# Mutating a nanobody against a plant glutaredoxin domain

The target is a glutaredoxin domain-containing protein from land plants (Embryophyta): MEDSLGEEQRMAQAMQEIEKLVQENAVVVFSQSRCCMCHVVKRLFCNLGVGPTVHELDERKEGVDMEKALLRLNNTVVLPTVFVGGKLVGGVDAVMAAHVSGNLVPRLKEAGALWL

The starting binder is a nanobody (VHH): EVQLVESGGGLVKPGGSLRLSCAASGFTFSSHAMAWFRQAPGKEREFVSKIFSKGQTVYADSVKGRFTISRDNAKNSLYLQMNSLRAEDTAVYYCARPSVLRPPEDDIWGQGTLVTVSS

Computed backbone of the complex, before any changes:
């Protein structure tokens, strides 16, 4: 059946789109509009004075394929998925752990998302 | 084939200026973040500056205020304007296309261009 070959092509296209989007801005969040944990992460960045670039996957036609591609990167089902400086931070637990350990703000500064 | 070719290096006196260029080919330049790194003799390669595809910029503290990264997507070119050069800026400067979702081994590097700041 051609669906498995077509799925691999759609997955490759989704991964390329993710790669493009995470390289556009210093802080990129993949999200769904109805996701409570996504709002927590957005609020955290706003409280830090950072305006994240948010992509709501439920509002994109390629969103399902992008979620599957993000799963391959994270090895877990994770929204929100956060990138800082083009590098994966992870989901809400990873972002909060980085913040509590004092590692999030330095990564934001290195990425140019915070100014002195 | 993906290629990055640096140019513009040379010998300059302290306080002087140079402009480095990097010609990119073999990929969609306008979709990638691009970076400059440098390596002084006997030291590890260090980050200098990065520019995201939508224009946000990042600078190492040691060059902030003196160096300006820019890009011209129509010419597939990356630039580094270096002002107020110091002896400590002496290094081979590398244009890079950093890997974002893949291991660092997948970074694409140019051959480097030597900048020497000396009296």
């Amino acid at each position: 059946m051609e669906d498995s070959l077509g799925e691999e092509q759609r997955m490759a296209q989704a991964m390329q789109e993710i790669e493009k989007l995470v390289q556009e801005n210093a802080v990129v969040v993949f999200s769904q509009s109805r996701c409570c944990m996504c709002h927590v992460v957005k609020r955290l960045f706003c409280n830090l004075g950072v305006g994240p670039t948010v992509h709501e996957l439920d509002e994109r036609k390629e969103g399902v394929d992008m979620e599957k591609a993000l799963l391959r990167l994270n090895n877990t089902v994770v929204l929100p998925t956060v990138f800082v400086g083009g590098k994966l931070v992870g989901g809400v637990d990873a972002v909060m752990a980085a913040h509590v350990s004092g590692n999030l703000v330095p990564r934001l500064k290195e990425a140019g998302a915070l100014w002195l | 084939e993906v290629q990055l070719v640096e140019s513009g290096g040379g010998l300059v006196k302290p306080g002087g200026s140079l402009r480095l260029s990097c010609a990119a080919s073999g990929f969609t330049f306008s979709s990638h973040a691009m970076a400059w790194f440098r390596q002084a003799p006997g030291k590890e390669r260090e980050f200098v500056s990065k520019i995201f595809s939508k224009g946000q910029t990042v600078y190492a503290d040691s060059v902030k205020g003196r160096f300006t990264i820019s890009r011209d997507n129509a010419k597939n070119s990356l630039y580094l304007q270096m002002n107020s050069l110091r002896a400590e800026d002496t290094a081979v400067y590398y244009c890079a296309r950093p890997s974002v979702l893949r291991p660092p081994e997948d970074d694409i590097w140019g051959q480097g261009t030597l900048v020497t700041v000396s009296s």

The site spans a target helix carrying E19, Q23 and E24, the following loop at N25 and A26, and surfaces around G85 and A111. The binder's CDR1 loop meets target Q23, CDR2 covers the helix end and neighboring loops, and CDR3 adds nonpolar packing and a salt bridge to target E19.

Numbering is sequential along each chain and follows no antibody scheme. All structures and binding effects here are computed predictions, not experimental findings. Each variant mutates the current lead, the best binder so far.

## A33M/Q56S

What follows from a longer side chain in CDR1 and a shorter one in CDR2? A33M/Q56S is predicted to stabilize the complex and becomes the current lead. Like alanine, M33 packs against target Q23 and hydrogen-bonds to it through its backbone. S56 loses glutamine's hydrogen bond to the target A26 backbone, and binder K50 loses its bond to target G85. These contacts do not explain the gain, and neither mutation can be credited from this pair alone.

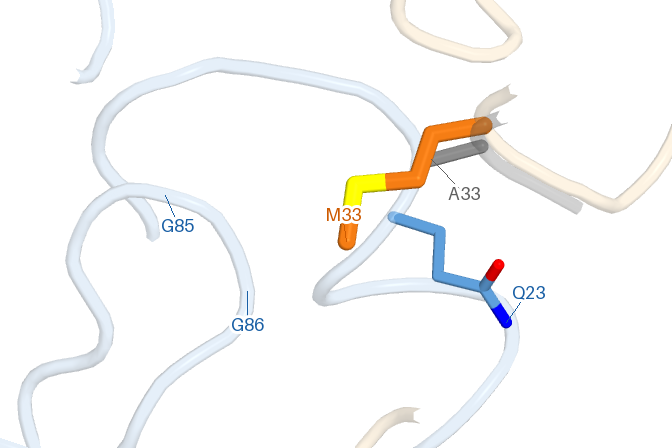
A33M is shown with the old side chain gray, the new one orange, and target Q23, G85 and G86 blue. In every panel, a dashed line is a polar contact in that particular model; the discussion ignores those that don't recur across predictions.

## F52L

Can leucine replace phenylalanine in CDR2? Computed binding goes down sharply with F52L. F52 lies across target Q23, E24, N25, A26 and G85, whereas the variant has no reliable placement. A flat ring probably covers this surface better than a smaller, branched side chain.

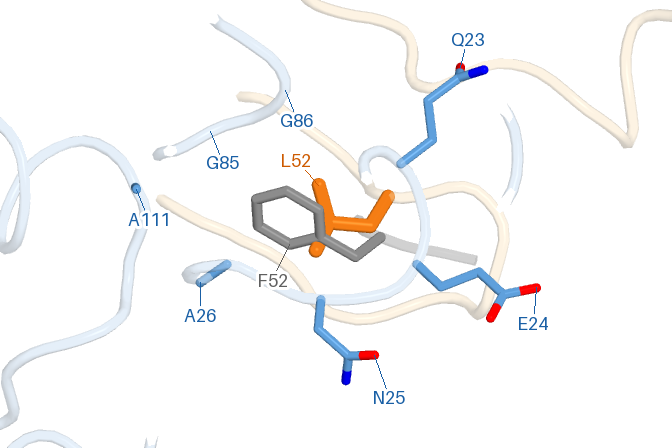
F52L appears beside target Q23 through A26, G85, G86 and A111.

## K50A

What does trimming a CDR2 lysine to alanine do? K50A is strongly disfavored by the calculation. K50 only grazes target G85 and E110, yet without it the binder's position becomes uncertain. Such light contact does not explain the loss; lysine may support the loop or offer useful charge near target E110.

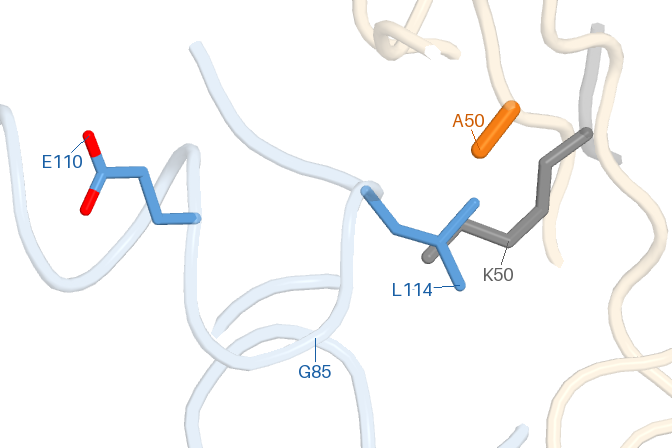
K50A is drawn with target G85, E110 and L114.

## M33A/V58R

How does alanine in CDR1 fare alongside arginine in CDR2? M33A/V58R is expected to reduce affinity greatly. In the current lead, M33 meets target Q23 and V58 rests on target A111; the variant yields no dependable arrangement. A long, charged residue may suit valine's place poorly, but either mutation could be responsible.

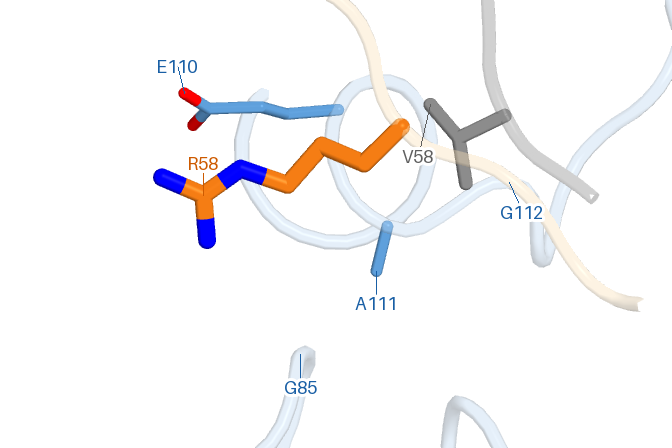
V58R is shown near target G85, E110, A111 and G112.

## M33S

What if CDR1 position 33 is small and polar? The modelled interaction gets much weaker with M33S. Methionine packs against target Q23, while the serine variant cannot be placed with confidence. Serine could make the same backbone hydrogen bond, so lost nonpolar bulk is a plausible cause.

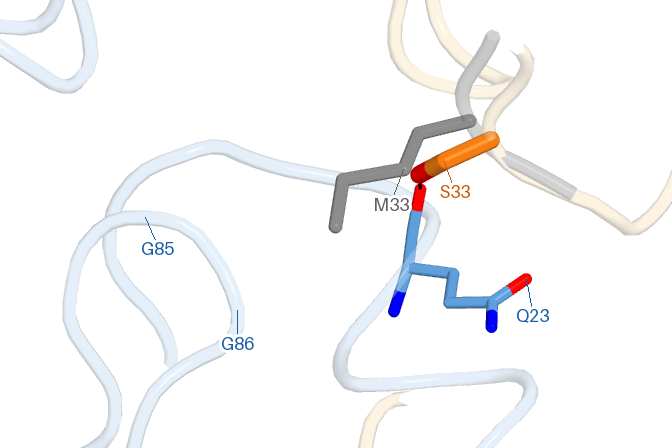
M33S appears with target Q23, G85 and G86.

## M33Y

What if the same position is aromatic? M33Y is predicted to destabilize the complex severely. No trustworthy geometry replaces methionine's fit against target Q23. Together with serine, this suggests that size alone is insufficient, and that a flexible chain fits where a rigid ring cannot.

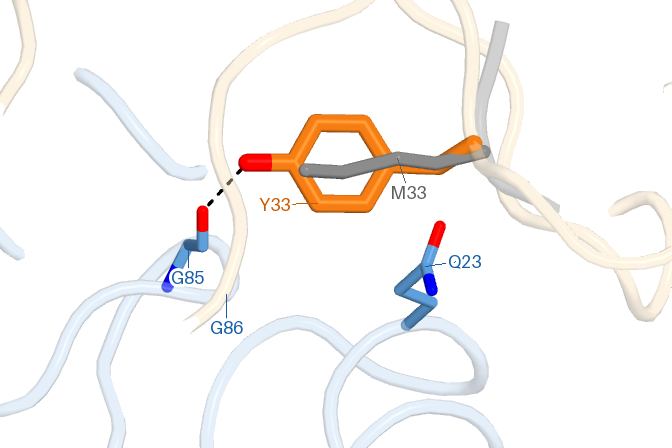
M33Y is drawn beside target Q23, G85 and G86.

## V100I

How does one extra carbon in CDR3 affect the design? With V100I, computed binding goes down steeply. V100 sits against target Q23 and G86, but the isoleucine variant has no clear binding position. Glycine allows close approach to the backbone, so there may be little room to spare.

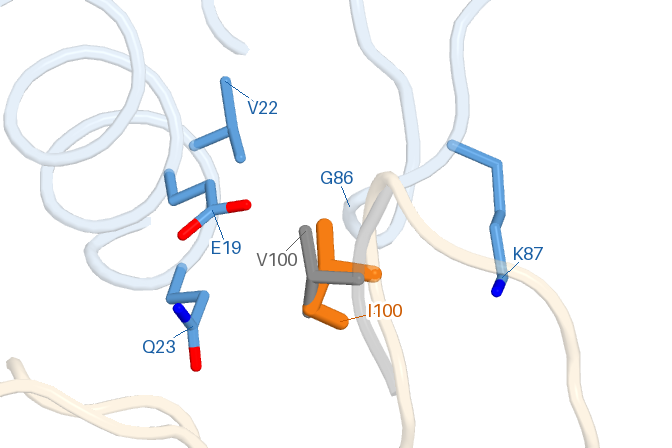
V100I is shown among target E19, V22, Q23, G86 and K87.

## S53R

Does arginine suit CDR2 position 53? The calculation strongly disfavors S53R. Serine hydrogen-bonds to the target Q23 backbone through both its own backbone and its hydroxyl. Arginine leaves the complex poorly defined, perhaps because its long side chain cannot reproduce that short-range bond.

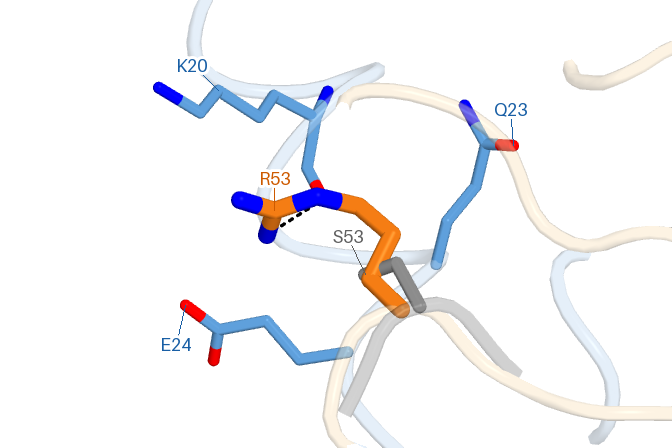
S53R appears near target K20, Q23 and E24.

## S31W

What happens when a CDR1 serine becomes tryptophan? S31W is expected to enhance affinity and joins A33M/Q56S in the current lead. Serine only brushes target K20 and Q23, whereas tryptophan packs against target Q16 and K20. These lie one helical turn apart, and the broad ring probably covers the nonpolar stems of both.

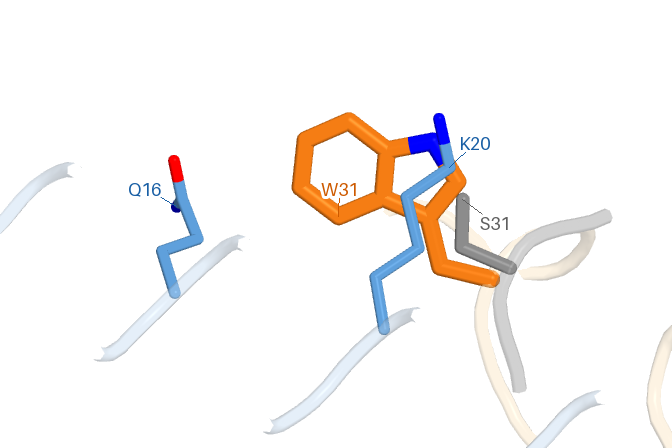
S31W is drawn with target Q16 and K20.

## W31K/M33H

How do lysine and histidine perform together in CDR1? W31K/M33H makes the modelled interaction far weaker. W31 packs against target Q16 and K20, and M33 against target Q23, but the variant's contacts cannot be assigned reliably. Both positions become more polar, and lysine may repel target K20, though the effects are not separated.

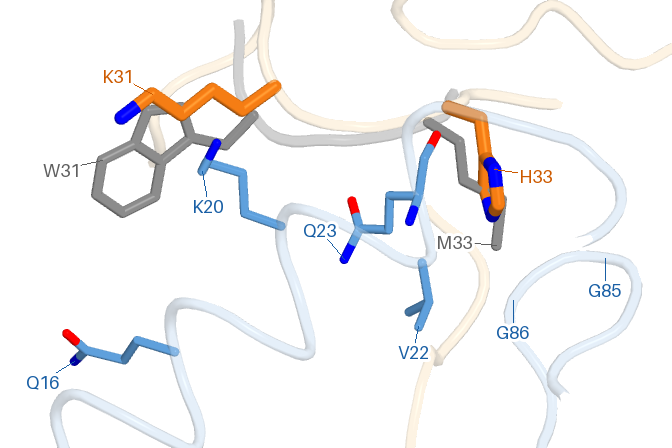
W31K/M33H is shown with target Q16, K20, V22, Q23, G85 and G86.

## F52S/S53D

What comes of placing serine and aspartate side by side in CDR2? F52S/S53D is predicted to destabilize the complex greatly, and no convincing arrangement emerges. The ring covering target Q23 through A26 disappears, as does the hydroxyl bonded to the target Q23 backbone. Either loss could matter; charged aspartate cannot donate that hydrogen bond.

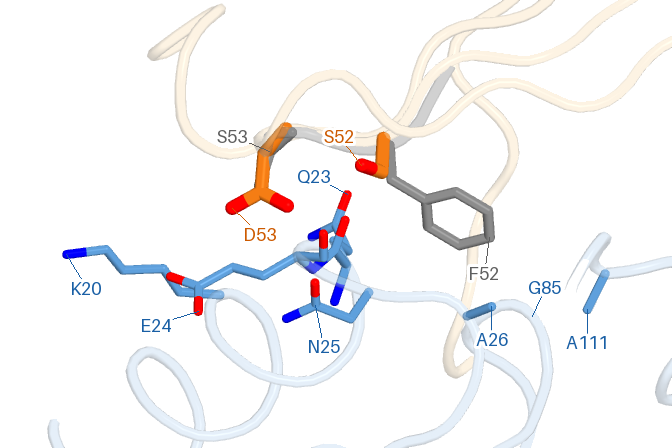
F52S/S53D is laid onto the earlier design's pose near target K20, Q23 through A26, G85 and A111.

## F52L with W31 present

Does leucine at CDR2 position 52 behave differently once CDR1 carries tryptophan? F52L is again expected to reduce affinity sharply. Phenylalanine's spread over target Q23 through A26 and G85 gives way to an uncertain placement. The packing added by binder W31 apparently cannot compensate.

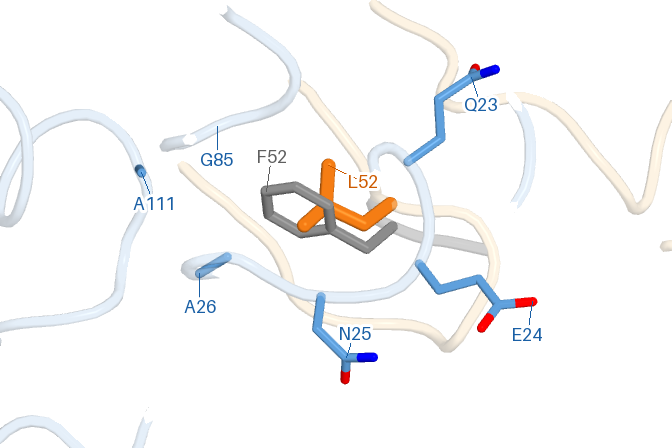
F52L appears with target Q23 through A26, G85 and A111.

## K50S/F52S

What do serines at CDR2 positions 50 and 52 produce? Computed binding goes far down with K50S/F52S. Lysine's light contact with target G85 and E110 and the ring over the helix end are both removed, leaving no settled geometry. This agrees with the earlier single mutations at these positions, without showing which loss dominates.

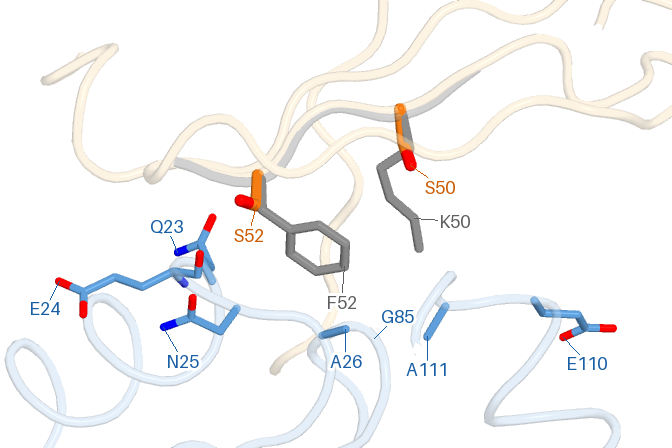
K50S/F52S is overlaid on the earlier design's pose beside target Q23 through A26, G85, E110 and A111.

## S53T

Is threonine interchangeable with serine in CDR2? The modelled interaction gets weaker with S53T. Threonine keeps serine's hydrogen bonds to target Q23 and adds packing there, but binder H32 loses the hydrogen bond it makes to Q23 in the current lead. The extra methyl may disturb this crowded spot, consistent with the larger penalty for arginine.

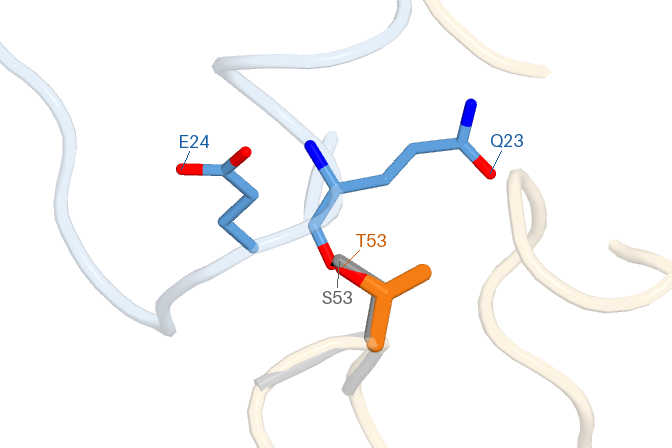
S53T is shown beside target Q23 and E24.

## V58Y

How does tyrosine fare at CDR2 position 58? V58Y is heavily disfavored by the calculation. Valine rests against target A111 and G112, while tyrosine contacts target K109, E110 and G112. The new packing does not explain so large a drop, although the ring may displace the binder from a snug fit at target A111.

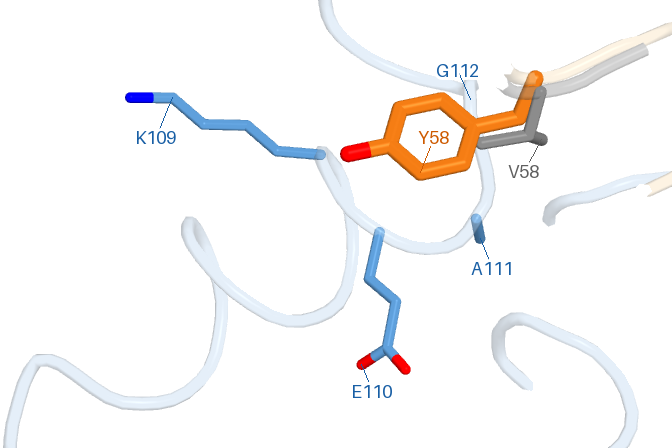
V58Y is drawn with target K109, E110, A111 and G112.

## K50Y/F52I

What if CDR2 gains a ring at position 50 and takes isoleucine at 52? A large reduction in affinity is expected for K50Y/F52I. In the current lead, K50 skims target G85 and E110 while F52 covers the helix end; the variant has no credible placement. A nearby ring apparently cannot substitute for F52, though losing lysine may also contribute.

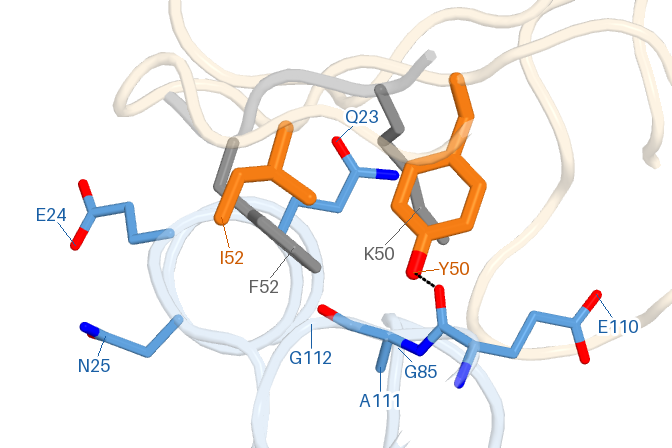
K50Y/F52I appears near target Q23, E24, N25, G85 and E110 through G112.

## F52Y

What does a hydroxyl on the CDR2 phenylalanine do? F52Y is predicted to stabilize the complex and is carried into the current lead. Tyrosine preserves the packing against target Q23 through A26 and G85, and adds a hydrogen bond to the target A111 backbone. The gain plausibly comes from reaching a polar partner while keeping the ring.

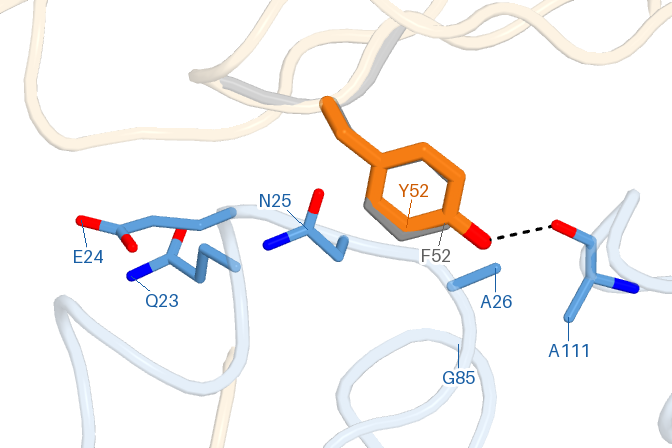
F52Y is shown with target Q23 through A26, G85 and A111.

## S56Q

What follows from restoring glutamine at CDR2 position 56? Computed binding is essentially unchanged by S56Q, so the current lead keeps serine. S56 has no persistent target contact, while glutamine hydrogen-bonds to the target G112 backbone. That bond may only repay the cost of shedding water and ordering a flexible side chain.

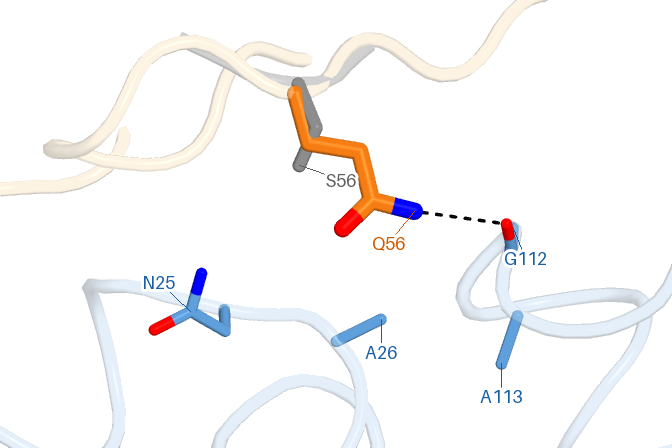
S56Q is drawn near target N25, A26, G112 and A113.

## M33A

How does alanine at CDR1 position 33 perform on its own? M33A is disfavored by the calculation, and methionine stays. Alanine retains the backbone hydrogen bond to target Q23 but loses the packing, while binder K50 regains its bond to the target G85 backbone. Methionine's packing seems to be worth more than that bond. With S56Q neutral, this points to A33M as the useful part of A33M/Q56S.

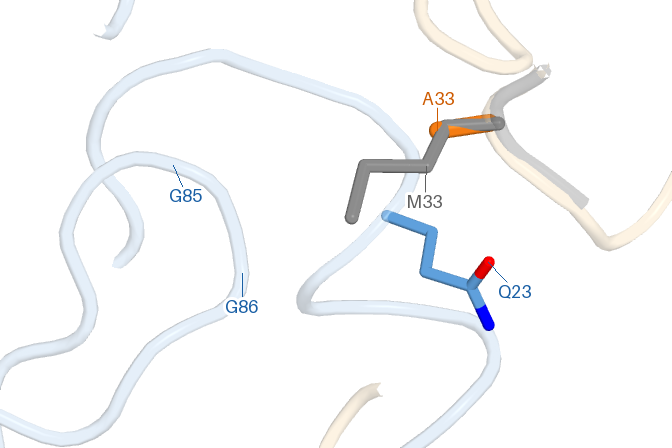
M33A appears beside target Q23, G85 and G86.

## S31W/A33M/F52Y/Q56S

The best design overall carries S31W/A33M/F52Y/Q56S. It is predicted to bind far more strongly than the starting design, with a confidently modelled interface.

Its sequence is: EVQLVESGGGLVKPGGSLRLSCAASGFTFSWHMMAWFRQAPGKEREFVSKIYSKGSTVYADSVKGRFTISRDNAKNSLYLQMNSLRAEDTAVYYCARPSVLRPPEDDIWGQGTLVTVSS

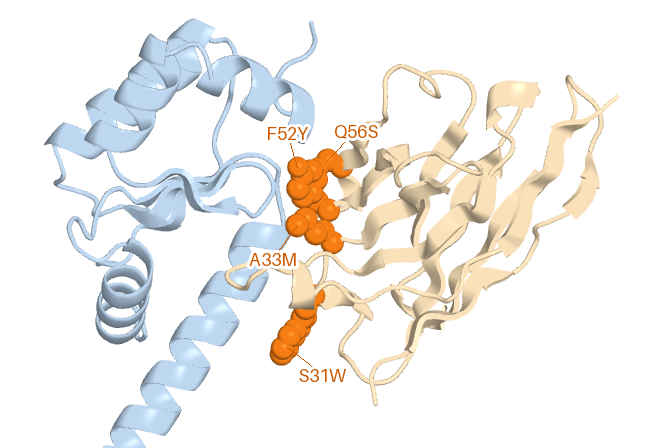
The final complex shows the target in pale blue and the binder in pale orange, with side chains that differ from the start as orange spheres.

## What this target wants from a binder

The predictions favor a binder that surrounds target Q23, using H32, M33, Y52, S53 and V100. They prefer flexible, nonpolar methionine at position 33, a small hydroxyl side chain at 53, and an aromatic ring at 52, ideally tyrosine bonded to the target A111 backbone. Tryptophan at binder position 31 extends the packing to target Q16 and K20.

Other modelled contacts are never varied, so their importance is untested. Binder K54 pairs its backbone with that of target E24, binder S99 hydrogen-bonds through its backbone to target K87, binder L101 packs against target E19, L73 and F83, and binder R102 forms a salt bridge with target E19.

The calculations argue against removing the binder's ring at 52, enlarging S53, V58 or V100, or trimming K50 despite its slight contact. Position 56 accepts serine or glutamine about equally. Added contacts are favored mainly where they leave the existing fit intact.